The surface covered by this binder combines helices rich in charged and hydrophobic side chains with an adjoining loop. It belongs to a CMP/dCMP-type deaminase domain-containing protein from Dikarya, and the binder, an 80-residue minibinder, meets it with three strands and nearby loops. All structures and effects described here are computed predictions, not measurements.

Target sequence: MTVKSDIAVPSSSSSSSQQQQQQQQQRDSDTAYRRDPVTLSGGHSPSTLLRTFLTTTLSRIVPLTQAGVNSGAKVFGAAIFDKHNSDSGLLKEVTVGTNTETASPLLHGEIQTIQQFYAMPRSERPDAKDTVFFATHEPCSLCLSGITWGGWDNFFYLFTYEDTRDAFSIPHDIRILEEVFRVPSACAHETASDLARRPLYRAHNAFFSSYSCAELLAMIPESEDGRGELVEMWDEVRRVYGTLAEGYRESKDRGGADIPLA

Starting binder sequence: SLDEELTRAAERAVERLERLGRREIIAVKIRSGVYVVAGGVVVKLPNLPEEQKRRAIELFEEVARTGDSRAVEEFFRSLR

A model of the two together, with the target as the first chain:
Amino acid sequence: MTVKSDIAVPSSSSSSSQQQQQQQQQRDSDTAYRRDPVTLSGGHSPSTLLRTFLTTTLSRIVPLTQAGVNSGAKVFGAAIFDKHNSDSGLLKEVTVGTNTETASPLLHGEIQTIQQFYAMPRSERPDAKDTVFFATHEPCSLCLSGITWGGWDNFFYLFTYEDTRDAFSIPHDIRILEEVFRVPSACAHETASDLARRPLYRAHNAFFSSYSCAELLAMIPESEDGRGELVEMWDEVRRVYGTLAEGYRESKDRGGADIPLA
Amino acid sequence: SLDEELTRAAERAVERLERLGRREIIAVKIRSGVYVVAGGVVVKLPNLPEEQKRRAIELFEEVARTGDSRAVEEFFRSLR
């Protein structure tokens, strides 16, 4: 007796062919590992998370990054927050950091911040899983591994790889992922076209779940009080980072610091 | 001006709390004004009515004198 296949193949593909839409869909495709922002943050809403990140970026990270850019460092920064303590109704800051590639090419903003975290006295340092990790720019392959080895089950970021390449003129993160890590699957019939559309890393996996600030904003109802202020603050972040990026380009043009991938 | 006085008062309150290792009040200066975060509420200071600006100045000065931010936090929650 031949068993007739009645298995419905999930083929409800959208007609959209935009690469960003496909990357977003791929980042959300593994529901077995996906943990929502409320769970990841120890109970904080997307609104509280986004307010924490934007406020910290403007008040804490930008001043550090401006000083770094004046010395030839890149514009990338990060912050770590305690899940279980609050200041001003925001997650409590544990540490903030900025790119120090002028001192070592491995000291990306995230790596600098991780090192500061683990340099804290043990009596003052929460466990990594009791903290939230924020990066101003989507973490590169080095920093993805650093966040994972550092013990974080989460991270959040503001600017994408495409922003970093296109608005910041720094193509290395996306290029390294494309050239070094995007290899054909050993266990799948993947066409060249499929490979080119595959996301550059898994946003939701056995080690962590991650979200962009754009994803957080989309989770906040348009009618919610205070959302407009978040959008205005985000517009200011874009403007300030535009200025920082110009400062870095000027420093680089003057024969800036000894940075192999400037 | 009233906006300059308000900004300075907010800065003094923030400085007092920072010296105590505390961040119950956070001030962020942007081109269009100063944002203050307190009590879980974000307020753009120039947008406050004049009477509320004067009240905020008094409360910020109290924080700068005493280090007690509770009145500012409650005031900001009332603006929600």

In the starting model, the binder's Ile26, Val28 and Ile30 run across the target's Thr55, Leu58, Ser59 and Glu236. On the other strands, Tyr35, Val37, Val42 and Lys44 meet the target's Arg51, Leu90, Glu232 and Met233, while binder loops form backbone hydrogen bonds with target Ser88. Each candidate is made from, and compared with, the best design so far, called the template.

The first candidate carries Lys44His, and predicted binding is reduced. In the template, Lys44 on the third strand forms a salt bridge with the target's Glu232. Histidine is shorter and mostly neutral, so it probably cannot maintain that pairing, although the candidate has no reliable pose to confirm this. Lys44 stays.

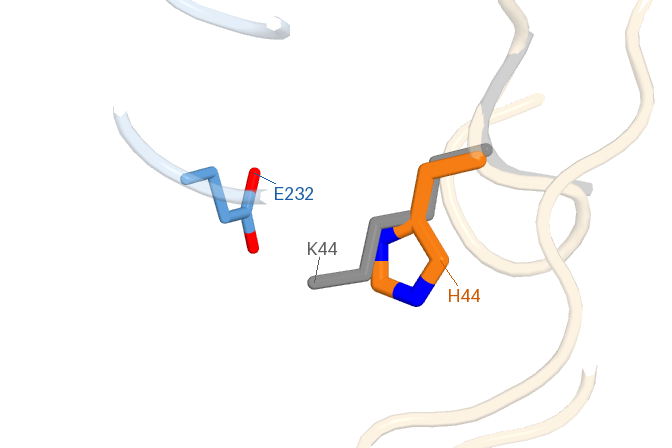
Lys44His overlaid on the template's pose, with the old side chain in gray, the new one in orange and the target's Glu232 in blue. Only one of the repeated predictions is pictured each time, with dashes for its possible hydrogen bonds; the text follows the consensus of the predictions, so the two can differ.

Val42Leu, on the same strand, is predicted to be advantageous. Valine touches only the target's Arg51, whereas leucine also reaches Glu229 and Met233. The extra carbon appears to let it span a gap between the methionine and the nonpolar stems of the charged residues. Although binder Val28 loses its contact with target Ser59, this candidate becomes the template.

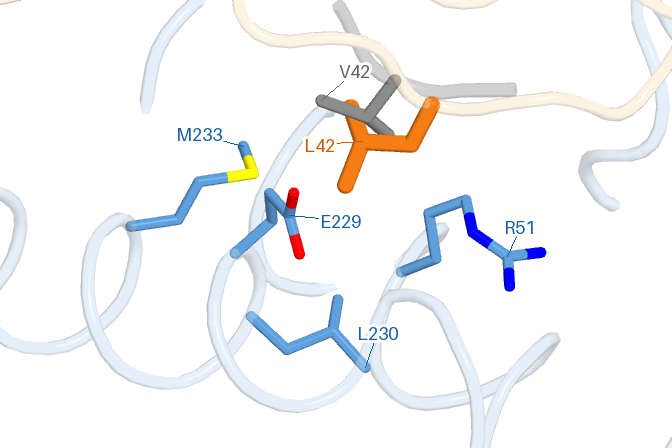
Val42Leu among the target's Arg51, Glu229, Leu230 and Met233.

At the binder's C-terminus, Arg80Tyr greatly reduces predicted binding. Arg80 lies near the target's Arg51, so removing its positive charge might have relieved a repulsion. Yet the candidate cannot be placed on the target with confidence, and the contacts do not explain why. The template is unchanged.

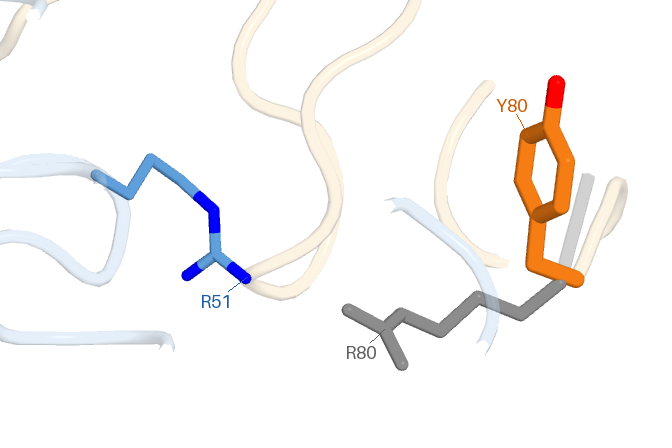
Arg80Tyr overlaid on the template's pose near the target's Arg51.

Tyr35Phe, on the second strand, is expected to hurt considerably. The tyrosine rests against the target's Glu229, Glu232 and Met233 and forms a hydrogen bond with Glu232. Phenylalanine keeps the ring but lacks the hydroxyl, and no dependable pose emerges. The hydrogen bond seems to matter in this template, which keeps its tyrosine.

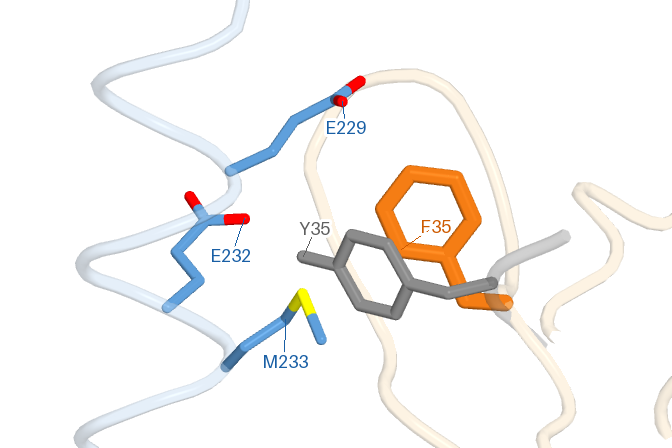
Tyr35Phe beside the target's Glu229, Glu232 and Met233.

The loop edit Ser32Glu is predicted to be severely damaging. The template's serine forms a hydrogen bond with the target's Glu232. Glutamate would replace a small donor with a longer, negatively charged group beside an acidic helix face. Repulsion is a plausible cause, though the candidate's position is uncertain, and the edit is dropped.

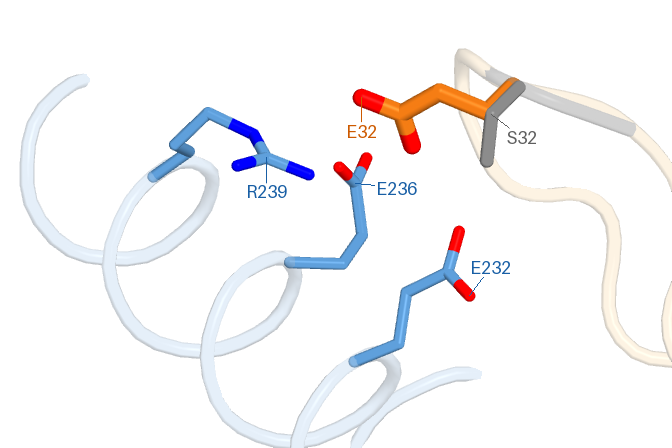
Ser32Glu overlaid on the template's pose with the target's Glu232, Glu236 and Arg239.

With the neighbouring edit Arg31Tyr, predicted binding is reduced. Binder Arg31 has mixed surroundings: it forms a salt bridge with the target's Glu236 but also lies against the similarly charged Arg239. The tyrosine candidate yields no trustworthy pose, suggesting that the salt bridge is worth more than relief from the repulsion. Arg31 is retained.

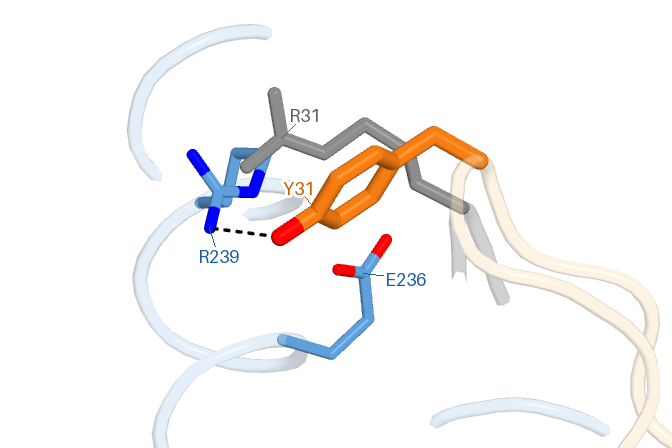
Arg31Tyr with the target's Glu236 and Arg239.

Ile30Lys, on the first strand, is expected to hurt badly. Isoleucine lies against the target's Glu236, which might seem to invite a positive partner, but the lysine candidate finds no well-defined placement. A glutamate offers methylene groups as well as a charge, and this position probably needs compact, nonpolar contact with them. The edit is set aside.

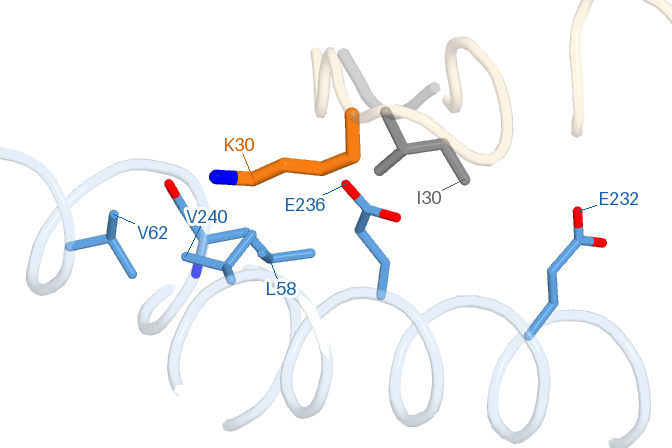
Ile30Lys overlaid on the template's pose among the target's Leu58, Val62, Glu232, Glu236 and Val240.

The next candidate combines Ile26Val/Ile30Val/Arg80Tyr, and predicted binding is greatly improved. On the first strand, Ile26 only grazes the target's Thr55, Ser88 and Leu90, whereas Val26 settles against Leu90. Val30 preserves the contact with target Glu236. Tyr80 removes the positive charge near target Arg51 and lies on a target loop at Asp225 and Gly226.

The rest of the interface adjusts too. Binder Ser32 gains a hydrogen bond to target Glu236, Val37 reaches target Arg51, and Leu42 reaches target Leu230. Meanwhile, binder Arg31 stops resting on target Arg239, and Tyr35 loses its contact with target Glu229 and its earlier hydrogen bond to Glu232. The smaller valines may let the sheet seat differently, but this comparison cannot credit any one edit. All three enter the template, including Arg80Tyr, which is predicted to be very damaging on its own.

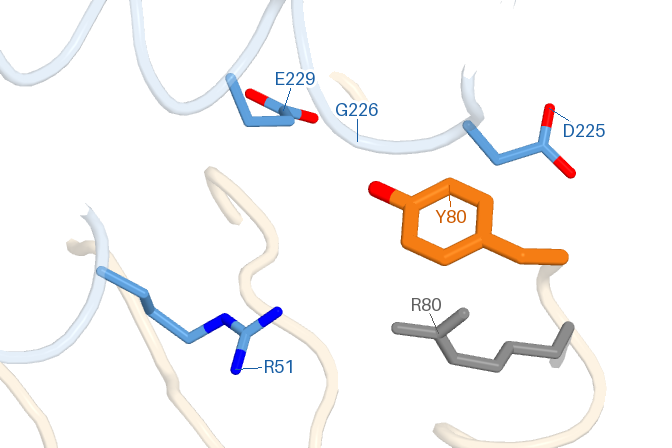
Arg80Tyr in the combined candidate, with the target's Arg51, Asp225, Gly226 and Glu229.

Val37Ala, on the second strand, is predicted to be damaging. Valine touches both Arg51 and Leu90 of the target, but alanine reaches only Leu90. The backbone hydrogen bonds from binder Glu24 and Gly40 to target Ser88 also disappear, as does the contact between binder Leu42 and target Leu230. Valine's branches apparently help to seat the surrounding interface, and it is kept.

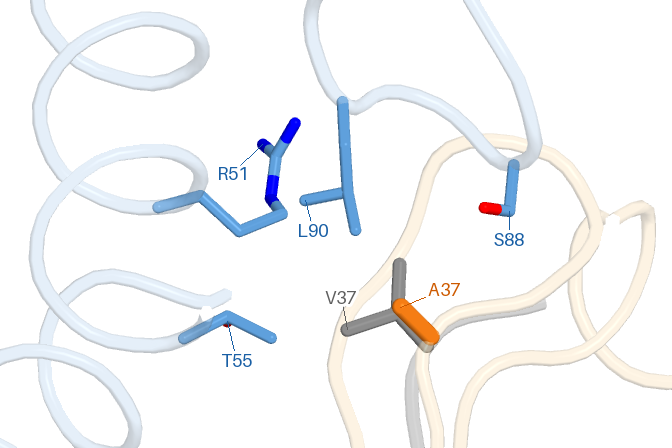
Val37Ala with the target's Arg51, Thr55, Ser88 and Leu90.

Tyr35Phe is now made in the current template, and predicted binding is improved. Here the tyrosine rests on the target's Met233 and forms hydrogen bonds to the backbone of Glu232 and Met233. Phenylalanine gives up those bonds and lies against both residues, while binder Gly40 loses its backbone bond to target Ser88. With the earlier bond to the Glu232 side chain already gone, the hydroxyl may be worth less than a well-seated ring. The same edit can thus have opposite effects in closely related templates. Phe35 is carried forward.

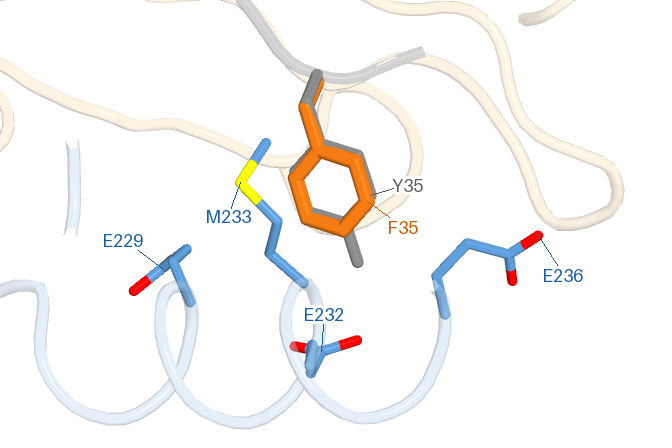
Tyr35Phe with the target's Glu229, Glu232, Met233 and Glu236.

Gly40Thr sharply reduces predicted binding. The glycine sits in the loop between the second and third strands, just brushing the target's Arg51, Ser88 and Gly89. The threonine candidate has no credible pose, so the cause can only be inferred: a branched side chain may crowd the target's loop, or the turn may need backbone angles that favor glycine. Gly40 remains.

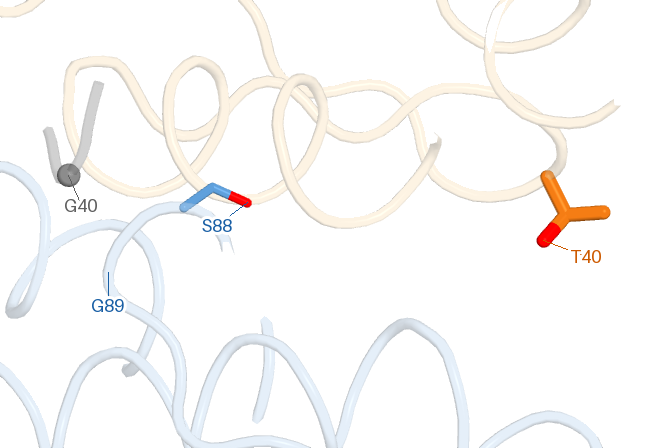
Gly40Thr overlaid on the template's pose beside the target's Ser88 and Gly89.

The loop edit Arg23Lys is predicted to be tolerated, with essentially no change. Arginine's backbone hydrogen bond to the target's Ser88 gives way to a lysine contact with target Asp87, and binder Gly40 regains its backbone bond to Ser88. The charge is conserved and the exchanges seem to balance. With no clear gain, the template keeps Arg23.

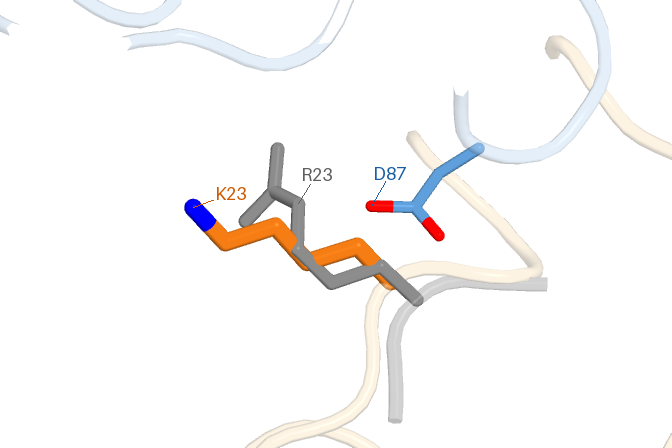
Arg23Lys beside the target's Asp87.

In the same loop, Ile25Glu is expected to hurt greatly. Isoleucine makes only glancing contact with the target's Ser88, so lost packing hardly explains why the candidate lacks a reliable placement. The new carboxylate may be repelled by target Asp87, or isoleucine may support the binder's own fold. The edit is discarded.

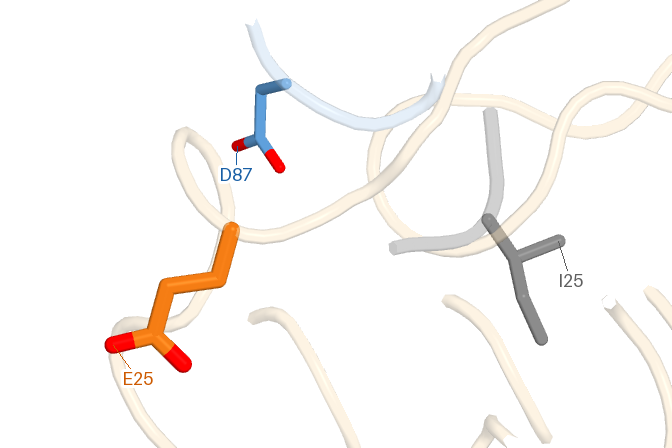
Ile25Glu overlaid on the template's pose near the target's Asp87.

For Leu42Lys, predicted binding is strongly reduced. Leucine nestles among the target's Arg51, Glu229, Leu230 and Met233, whereas the lysine candidate cannot be positioned confidently. Lysine could in principle pair with Glu229, but it would also bring a charge close to Arg51 and into hydrophobic surroundings. Together with the earlier comparison to valine, this suggests a site that needs both reach and nonpolar character. Leu42 stays.

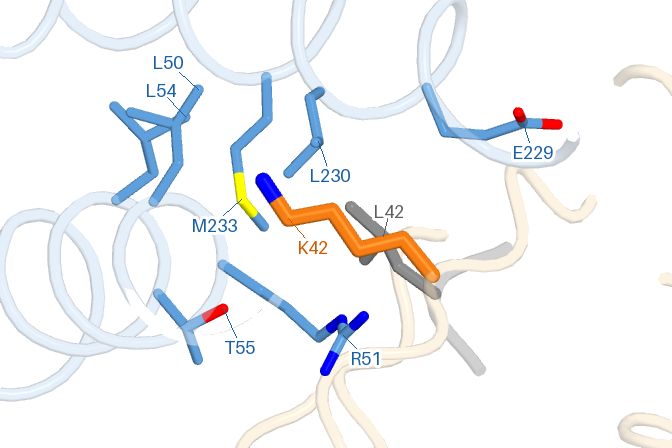
Leu42Lys overlaid on the template's pose among target residues including Arg51, Leu54, Glu229, Leu230 and Met233.

Val30Ile restores the starting residue and is predicted to be damaging. Both side chains touch the target's Glu236, and the candidate even gains hydrogen bonds from binder Gly40 to target Ser88 and from binder Tyr80 to target Glu229. The contacts therefore do not account for the loss. The comparison does isolate position 30, showing that valine is favored in this template, and valine is retained.

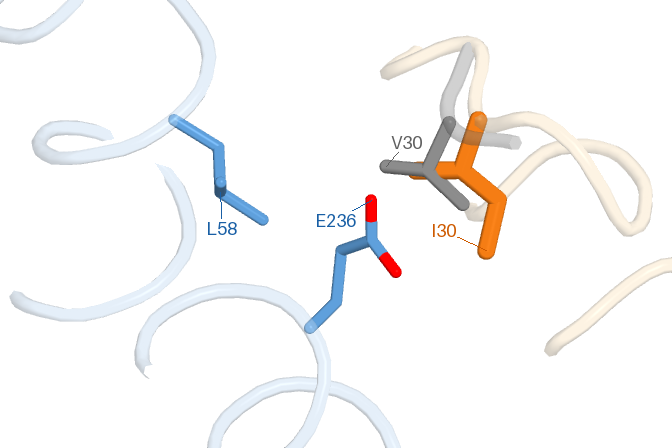
Val30Ile with the target's Leu58 and Glu236.

The best design overall is Ile26Val/Ile30Val/Tyr35Phe/Val42Leu/Arg80Tyr. Its interface is modelled with confidence, and its predicted binding is greatly improved over that of the starting binder.

Final binder sequence: SLDEELTRAAERAVERLERLGRREIVAVKVRSGVFVVAGGVLVKLPNLPEEQKRRAIELFEEVARTGDSRAVEEFFRSLY

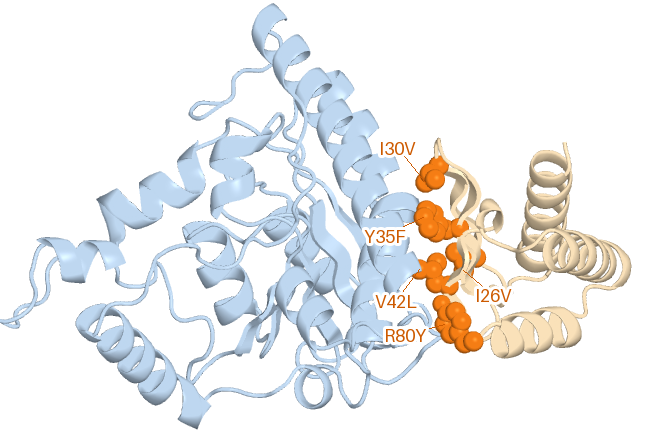
The final complex, with the target in pale blue, the binder in pale orange and the side chains that differ from the start as orange spheres.

Against this target, the predictions favor a sheet of closely sized nonpolar side chains, despite the many charges on the surface it covers. Binder Leu42 spans the target's Arg51, Glu229, Leu230 and Met233, and an aromatic ring at binder position 35 covers target Glu232 and Met233. Valines at binder positions 26, 28, 30 and 37 meet the target's Leu90, Leu58, Glu236 and Arg51. Phenylalanine at 35 and tyrosine at 80 are favored only in designs that also carry Val26 and Val30.

Around this core, the predictions favor keeping binder Lys44 paired with target Glu232, which also takes a hydrogen bond from binder Asn47. They support arginine at 31, serine at 32 and glycine at 40 in the binder, and accept either arginine or lysine at 23. The changes they disfavor are lysine at nonpolar positions 30 and 42, glutamate at 25 or 32 near the target's acidic residues, added bulk at 30 or 40, and shorter side chains at 37 or 42.